The target was large ribosomal subunit protein bL21 from Planctomycetota.

Target sequence: MYAVIDDRGHQYKVAQGDRFDVQLMDLADGQDRIEFNRILLVGDTGSAPKVGTPVVAGAKVTAKILERLKGDKITIQKFRRRKNYRRKTGHRQQYLRLEVESITG

Starting minibinder sequence: SDPEAELDRVIDVVIRAKNRVRYAESSSEGGGGAEALKRRIIRALRRLADAEPPFASFINNTLADLEN

A model of the two together, with the target as the first chain:
Amino acid sequence: MYAVIDDRGHQYKVAQGDRFDVQLMDLADGQDRIEFNRILLVGDTGSAPKVGTPVVAGAKVTAKILERLKGDKITIQKFRRRKNYRRKTGHRQQYLRLEVESITG
Amino acid sequence: SDPEAELDRVIDVVIRAKNRVRYAESSSEGGGGAEALKRRIIRALRRLADAEPPFASFINNTLADLEN
């Protein structure tokens, strides 16, 4: 079983146990899981997929929060010397690394 | 021969296309390059929907989202 998540305009194909990175979001104190309720498609091997209109009603994906990532580190490592990209150090994109715990659909 | 593999390929193409547009929009404030990319991707996804009728509903959902 797999699902396609829409999270804040970005899409992710995930199955149980998969790891994926999403844009940082506000979390409650002690929160260690995120629920995704905008599920665009739910597929299973050997079956026709459930396709949403645009979301699949009642489908959700629960993911465990593994770590917080800084995009600044990733941006510096992917630095291209086409122009003076290094002059702008104040723009940082942060991510949450997640692991799919369950898919309901 | 393998409709599951073809579905997987279609999903991958659609996801990558959508995310590429959204990334370009978030990285480039008011950039005409993002709008040109979006129009090119919309045309490509329309062609894909025509070529893959069994998966057209999923592709068309993404097209509707991009066009709004």
């Amino acid at each position: 079983m797999y699902a396609v998540i829409d999270d804040r305009g970005h899409q992710y194909k995930v199955a149980q146990g998969d790891r994926f990175d999403v844009q940082l979001m506000d979390l409650a104190d002690g929160q260690d899981r995120i629920e995704f309720n905008r599920i665009l498609l739910v597929g299973d091997t050997g079956s026709a997929p459930k396709v949403g209109t645009p979301v699949v009603a009642g489908a959700k994906v629960t993911a465990k929060i593994l770590e917080r990532l800084k995009g600044d580190k990733i941006t510096i490592q992917k630095f291209r010397r086409r122009k003076n990209y290094r002059r702008k150090t104040g723009h940082r994109q942060q991510y949450l690394r997640l692991e799919v715990e369950s898919i309901t659909g | 021969s393998d409709p599951e593999a073809e579905l997987d390929r279609v999903i991958d193409v659609v996801i990558r296309a959508k995310n590429r547009v959204r990334y370009a929009e978030s990285s480039s404030e008011g950039g005409g390059g993002a709008e040109a990319l979006k129009r090119r991707i919309i045309r490509a996804l329309r062609r894909l929907a025509d070529a893959e009728p069994p998966f057209a509903s999923f592709i068309n959902n993404t097209l509707a989202d991009l066009e709004n």

All structures and outcomes described here were computed predictions, not laboratory measurements.

The first mutant combined R22→L in binder helix 1 with N61→M in helix 3. R22 had grazed target G9 and H10, while N61 had hydrogen-bonded to the backbone of target G52 and rested against P54. The pair came out far behind the starting design in the prediction. No reliable binding pose emerged, possibly because methionine cannot replace the amide's hydrogen bond, although either substitution could have been responsible.

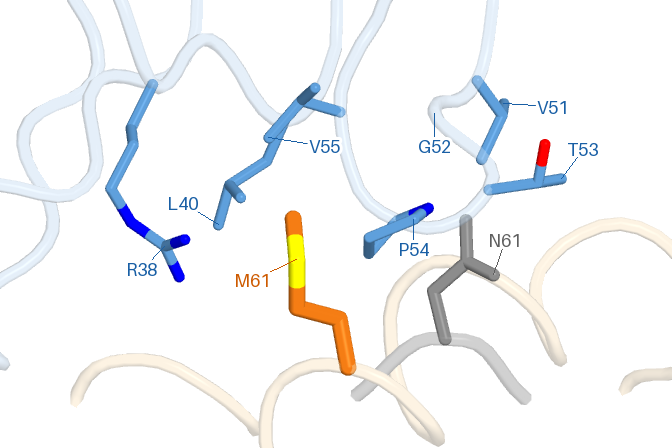
N61→M near target G52 and P54, with the old side chain in gray, the new one in orange and target residues in blue. Each close-up shows one of several predicted models, with close polar atoms joined by dashes; only those that persist from model to model count as bonds in the text.

F58→G removed a helix 3 ring that had lain against target V4 and L41. This was predicted to be severely damaging. The binder could no longer be placed with confidence, suggesting that these hydrophobic strand residues needed a large side chain to cover them.

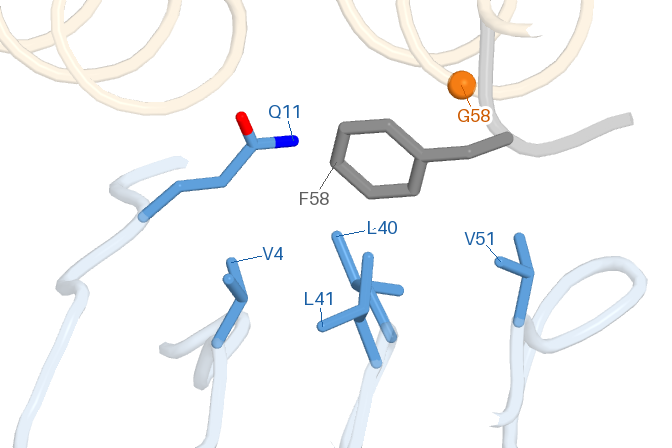
F58→G beside target V4 and L41.

In helix 2, A44→L enlarged a residue with no persistent target contact. The mutant was predicted to bind worse. Leucine formed no lasting contact either, so the interface offered no explanation.

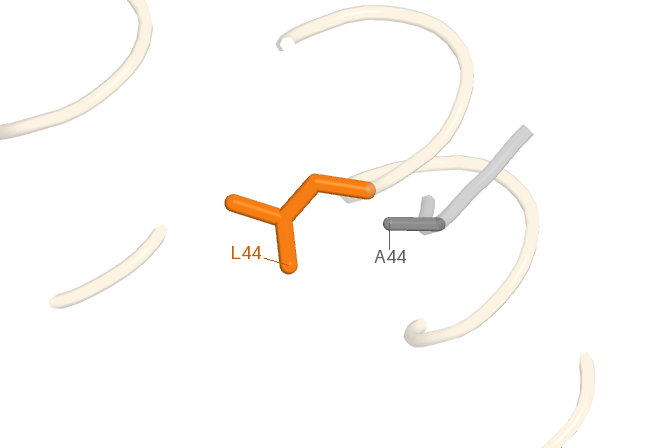
A44→L, with no target residue near enough to be drawn.

Y23→K replaced a helix 1 tyrosine that had only brushed target H10. It fell far behind in the prediction, with no dependable pose. So light a contact hardly explained this, though added positive charge beside binder R22 may have been unfavorable.

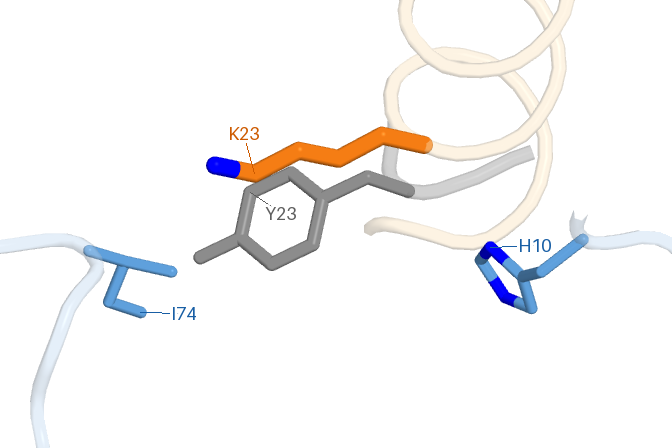
Y23→K with target H10 and I74.

N19→T altered a helix 1 residue that had packed against target H10 and Q11 and hydrogen-bonded to the Q11 backbone. The substitution was predicted to be very harmful, leaving the binding mode uncertain. Threonine is shorter and branched, and probably could not reach the strand backbone as the amide had.

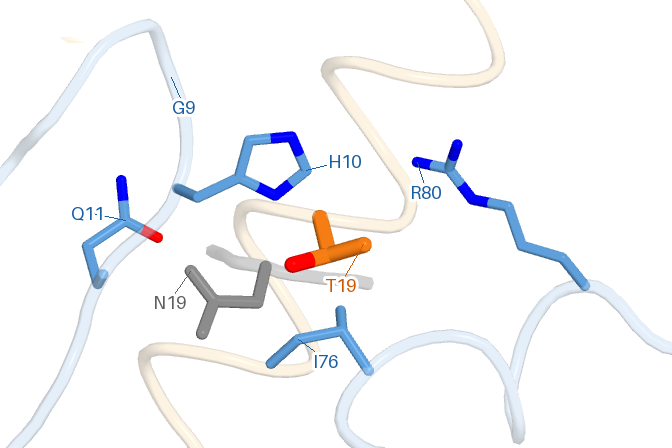
N19→T beside target H10 and Q11.

K18→F exchanged a helix 1 lysine that had formed a salt bridge with target D6, hydrogen-bonded to the G9 backbone and leaned on Q11. Predicted binding was much worse. Phenylalanine retained only the Q11 packing, and binder N61 lost touch with target P54. The site appeared to need a polar tip, which the ring lacked.

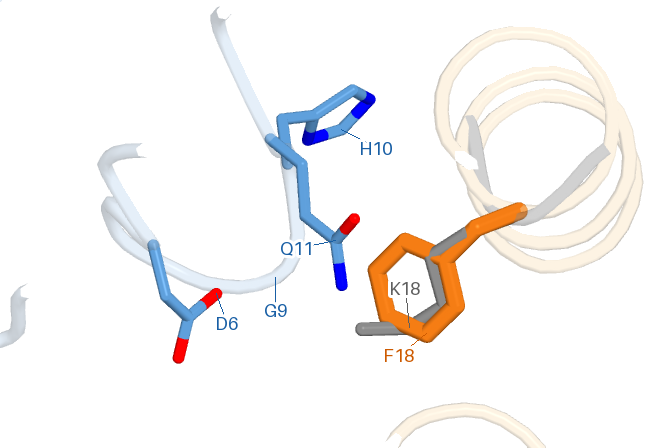
K18→F among target D6, G9 and Q11.

N19→H and N61→T together replaced the amides bonded to the backbone at target Q11 and G52, respectively. This mutant came out far behind, with no trustworthy pose predicted. Both hydrogen bonds may have depended on asparagine's geometry, but the effects could not be separated.

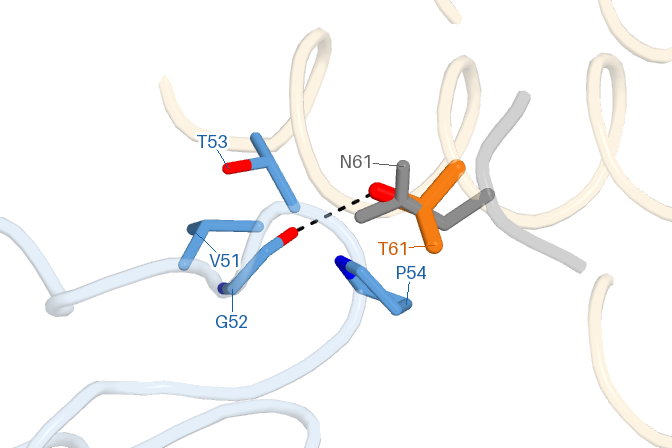
N61→T near target G52 and P54.

E6→A shortened a residue in binder helix 1 that had no stable target contact. It came out ahead in the prediction and replaced the starting sequence as the best design so far. A6 also stayed off the interface, although binder R22 now packed against target G9. Alanine's strong helical preference may have helped indirectly.

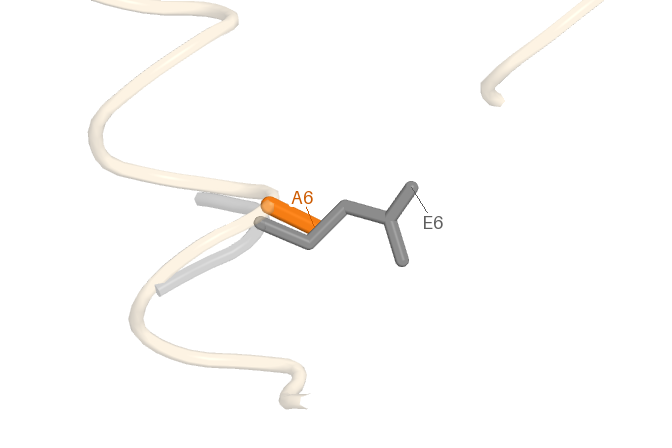
E6→A, with no target residue close enough to show.

On that background, E4→M was paired with F58→H. Binder E4, early in helix 1, had contacted target T45 and hydrogen-bonded to the G46 backbone, while F58 had covered target V4 and L41. The combination was predicted to be highly damaging. M4 kept the T45 contact without the hydrogen bond, and H58 lay against target L40 and L41. Binder D12 gained a salt bridge to target K13, but binder D65 approached the like-charged target D6. The missing bond, the more polar ring or this repulsion could each have contributed.

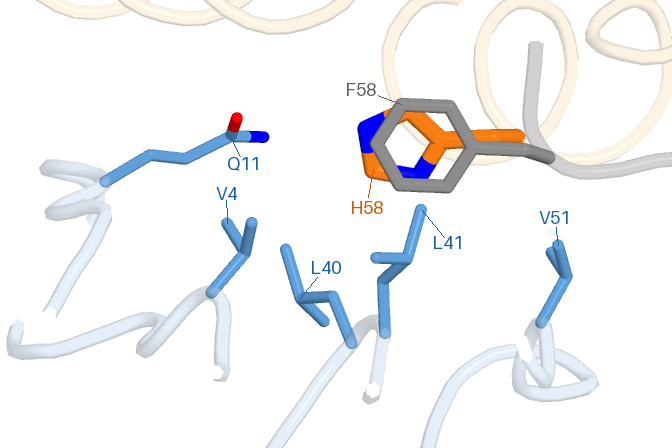
F58→H with target V4, L40 and L41.

I15→V and N19→S trimmed neighboring turns of helix 1. I15 had nestled among target V4, Q11, Y12 and K13, and N19 had engaged target H10 and the Q11 backbone. The mutant was predicted to bind far worse and had no credible pose. The shorter side chains plausibly fell short of the strand, though neither was tested alone.

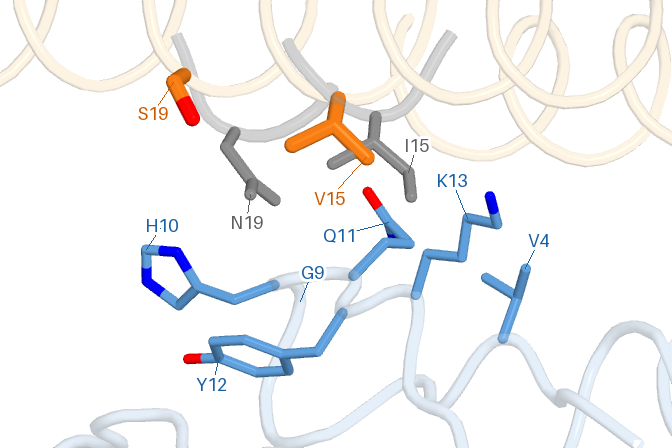
I15→V and N19→S facing target V4 and H10 through K13.

L7→I moved the branch point of a helix 1 side chain that had rested on target P49. The prediction put it far behind the best design so far. I7 met target Y2 instead, while binder F55 and S57 reached target P49 and V51, respectively. Binder E4 lost its bond to target G46, and I15 left target V4 and Y12, suggesting that branching near the backbone had shifted how the helix sat.

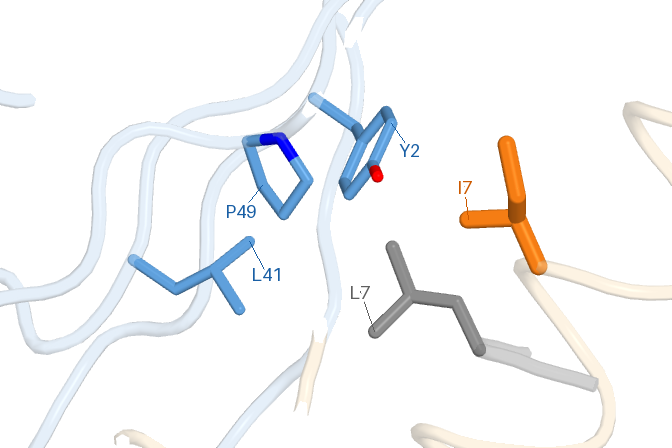
L7→I near target Y2, L41 and P49.

F58→Y added a hydroxyl to the ring covering target V4 and L41. It was predicted to be advantageous and was carried forward alongside E6→A. Y58 lay against target L41 and V51, so tyrosine probably preserved the aromatic packing while extending it toward the loop.

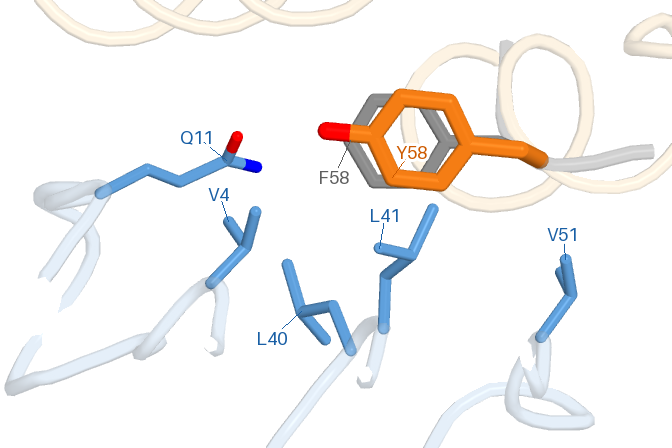
F58→Y among target V4, L41 and V51.

D8→E lengthened the helix 1 residue that formed a salt bridge with target K13. The substitution was predicted to be tolerated, with essentially no change, and was not retained. The bridge persisted, implying that charge mattered more than length. Binder Y58 traded target V51 for V4 and a hydrogen bond to Q11, while binder I15 lost its V4 contact.

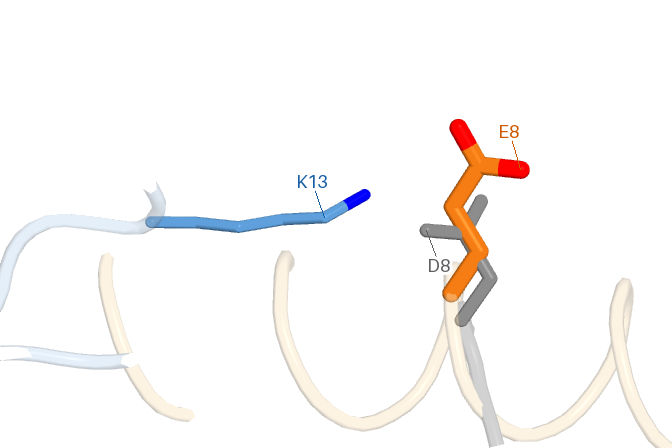
D8→E opposite target K13.

E4→M was then made alone, removing the glutamate that touched target T45 and bonded to the G46 backbone. It was predicted to be very harmful. Methionine merely skimmed target D44. Binder Y58 and I15 shifted much as in the harmless D8→E mutant, making the lost hold on the target loop the likelier cause.

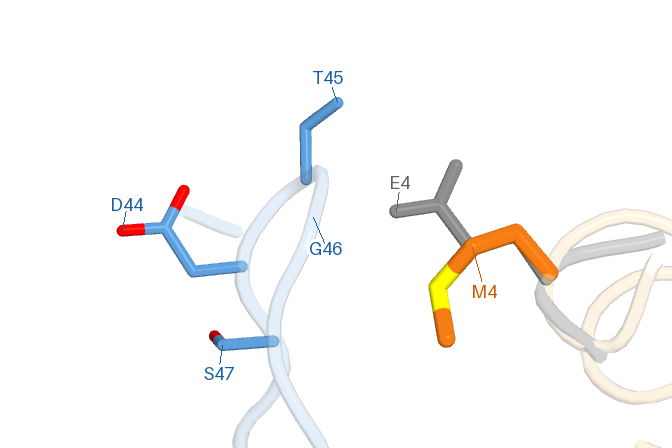
E4→M beside target D44, T45 and G46.

N19→Y put a large ring in place of the amide that met target H10 and the Q11 backbone. This mutant came out behind in the prediction. Y19 kept the H10 packing but not the hydrogen bond, whose loss probably mattered. Elsewhere, binder Y58 exchanged target V51 for L40 and a bond to Q11, and binder I15 left target V4.

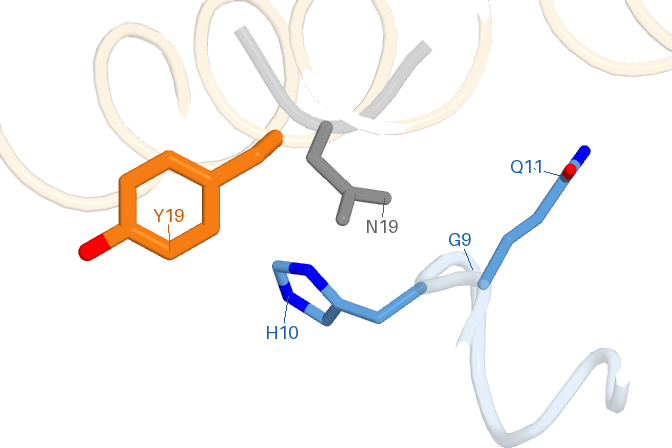
N19→Y with target G9, H10 and Q11.

V14→I and R22→Y were combined in helix 1, where V14 had lightly touched target Q11 and R22 had lain against target G9 and H10. Much worse binding was predicted, and no pose was convincing. Either bulkier group might have crowded this stretch of the target.

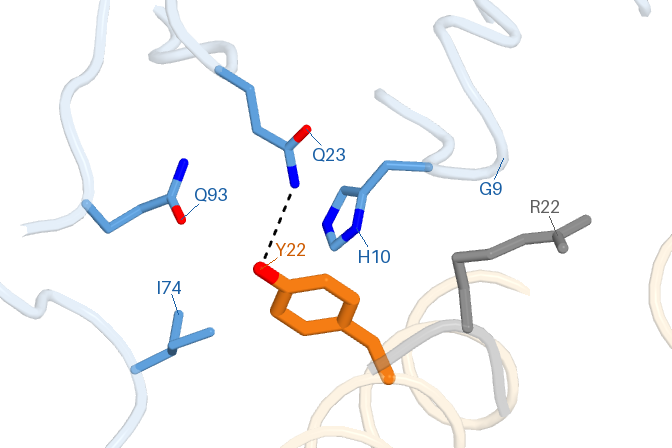
R22→Y near target G9 and H10.

Y23→D and S26→E placed acidic side chains at helix 1 positions that had no consistent target contact in the best design so far. The pair was predicted to be helpful, and both were kept. D23 hydrogen-bonded to target H10, and E26 to target Q23. Carboxylates accept hydrogen bonds readily and probably extended the interface here, although neither could be credited alone.

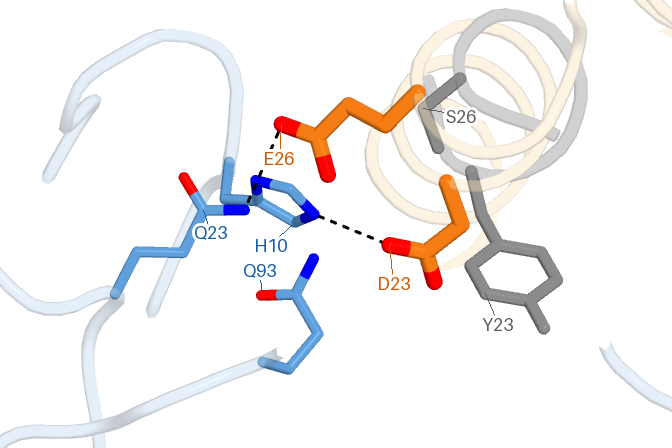
Y23→D and S26→E with target H10 and Q23.

I11→F enlarged a helix 1 residue seated among target Y2, V4, K13 and L41. The mutant came out far behind in the prediction. F11 kept target V4 and K13 but swapped Y2 and L41 for Q11 and Y12. Binder L7 moved from target P49 to Y2, E4 lost its bond to target G46, and I15 left target Y12. The ring seemingly displaced the helix, and new contacts from binder S57 and Y58 to target V51 and Q11 did not compensate.

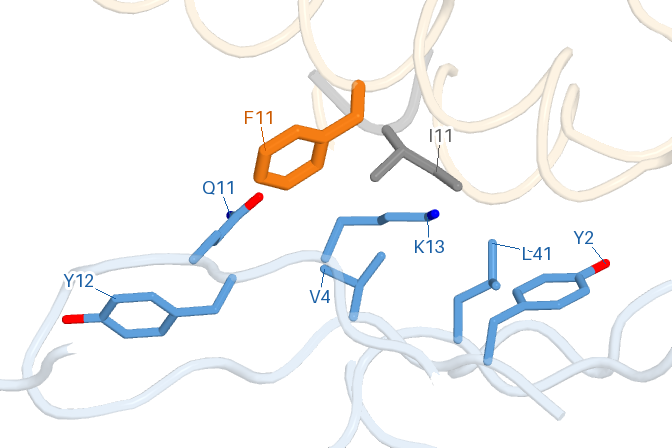
I11→F among target Y2, V4, K13 and L41.

The best design overall carried E6→A, Y23→D, S26→E and F58→Y. It came out far ahead of the start in the prediction, with a confidently modelled interface.

Final sequence: SDPEAALDRVIDVVIRAKNRVRDAEESSEGGGGAEALKRRIIRALRRLADAEPPFASYINNTLADLEN

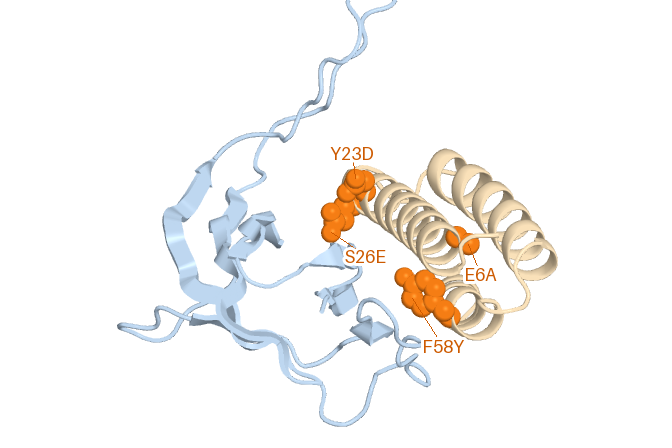
The final complex, with the target in pale blue, the binder in pale orange and side chains differing from the start as orange spheres.

For this target, the predictions favored a closely fitted hydrophobic center: isoleucines at binder positions 11 and 15 over the strands around target V4 and K13, leucine at 7 against target P49, and an aromatic ring at 58, preferably tyrosine, on target L41. Around it, they favored polar residues bonded to the target backbone, with binder E4, K18, N19 and N61 reaching G46, G9, Q11 and G52, respectively. Either acidic residue at binder position 8 suited target K13, and the acidic pair at 23 and 26 suited target H10 and Q23. Binder R22 on target G9 and H10, and binder T62 bonded to target Q11, completed the interface, while alanine was preferred to glutamate at binder position 6. The predictions argued against replacing the backbone-binding residues with hydrophobic ones, removing the ring at 58, introducing a ring at 11, placing lysine at 23, or assuming that a substitution as modest as L7→I or as remote as A44→L would be harmless.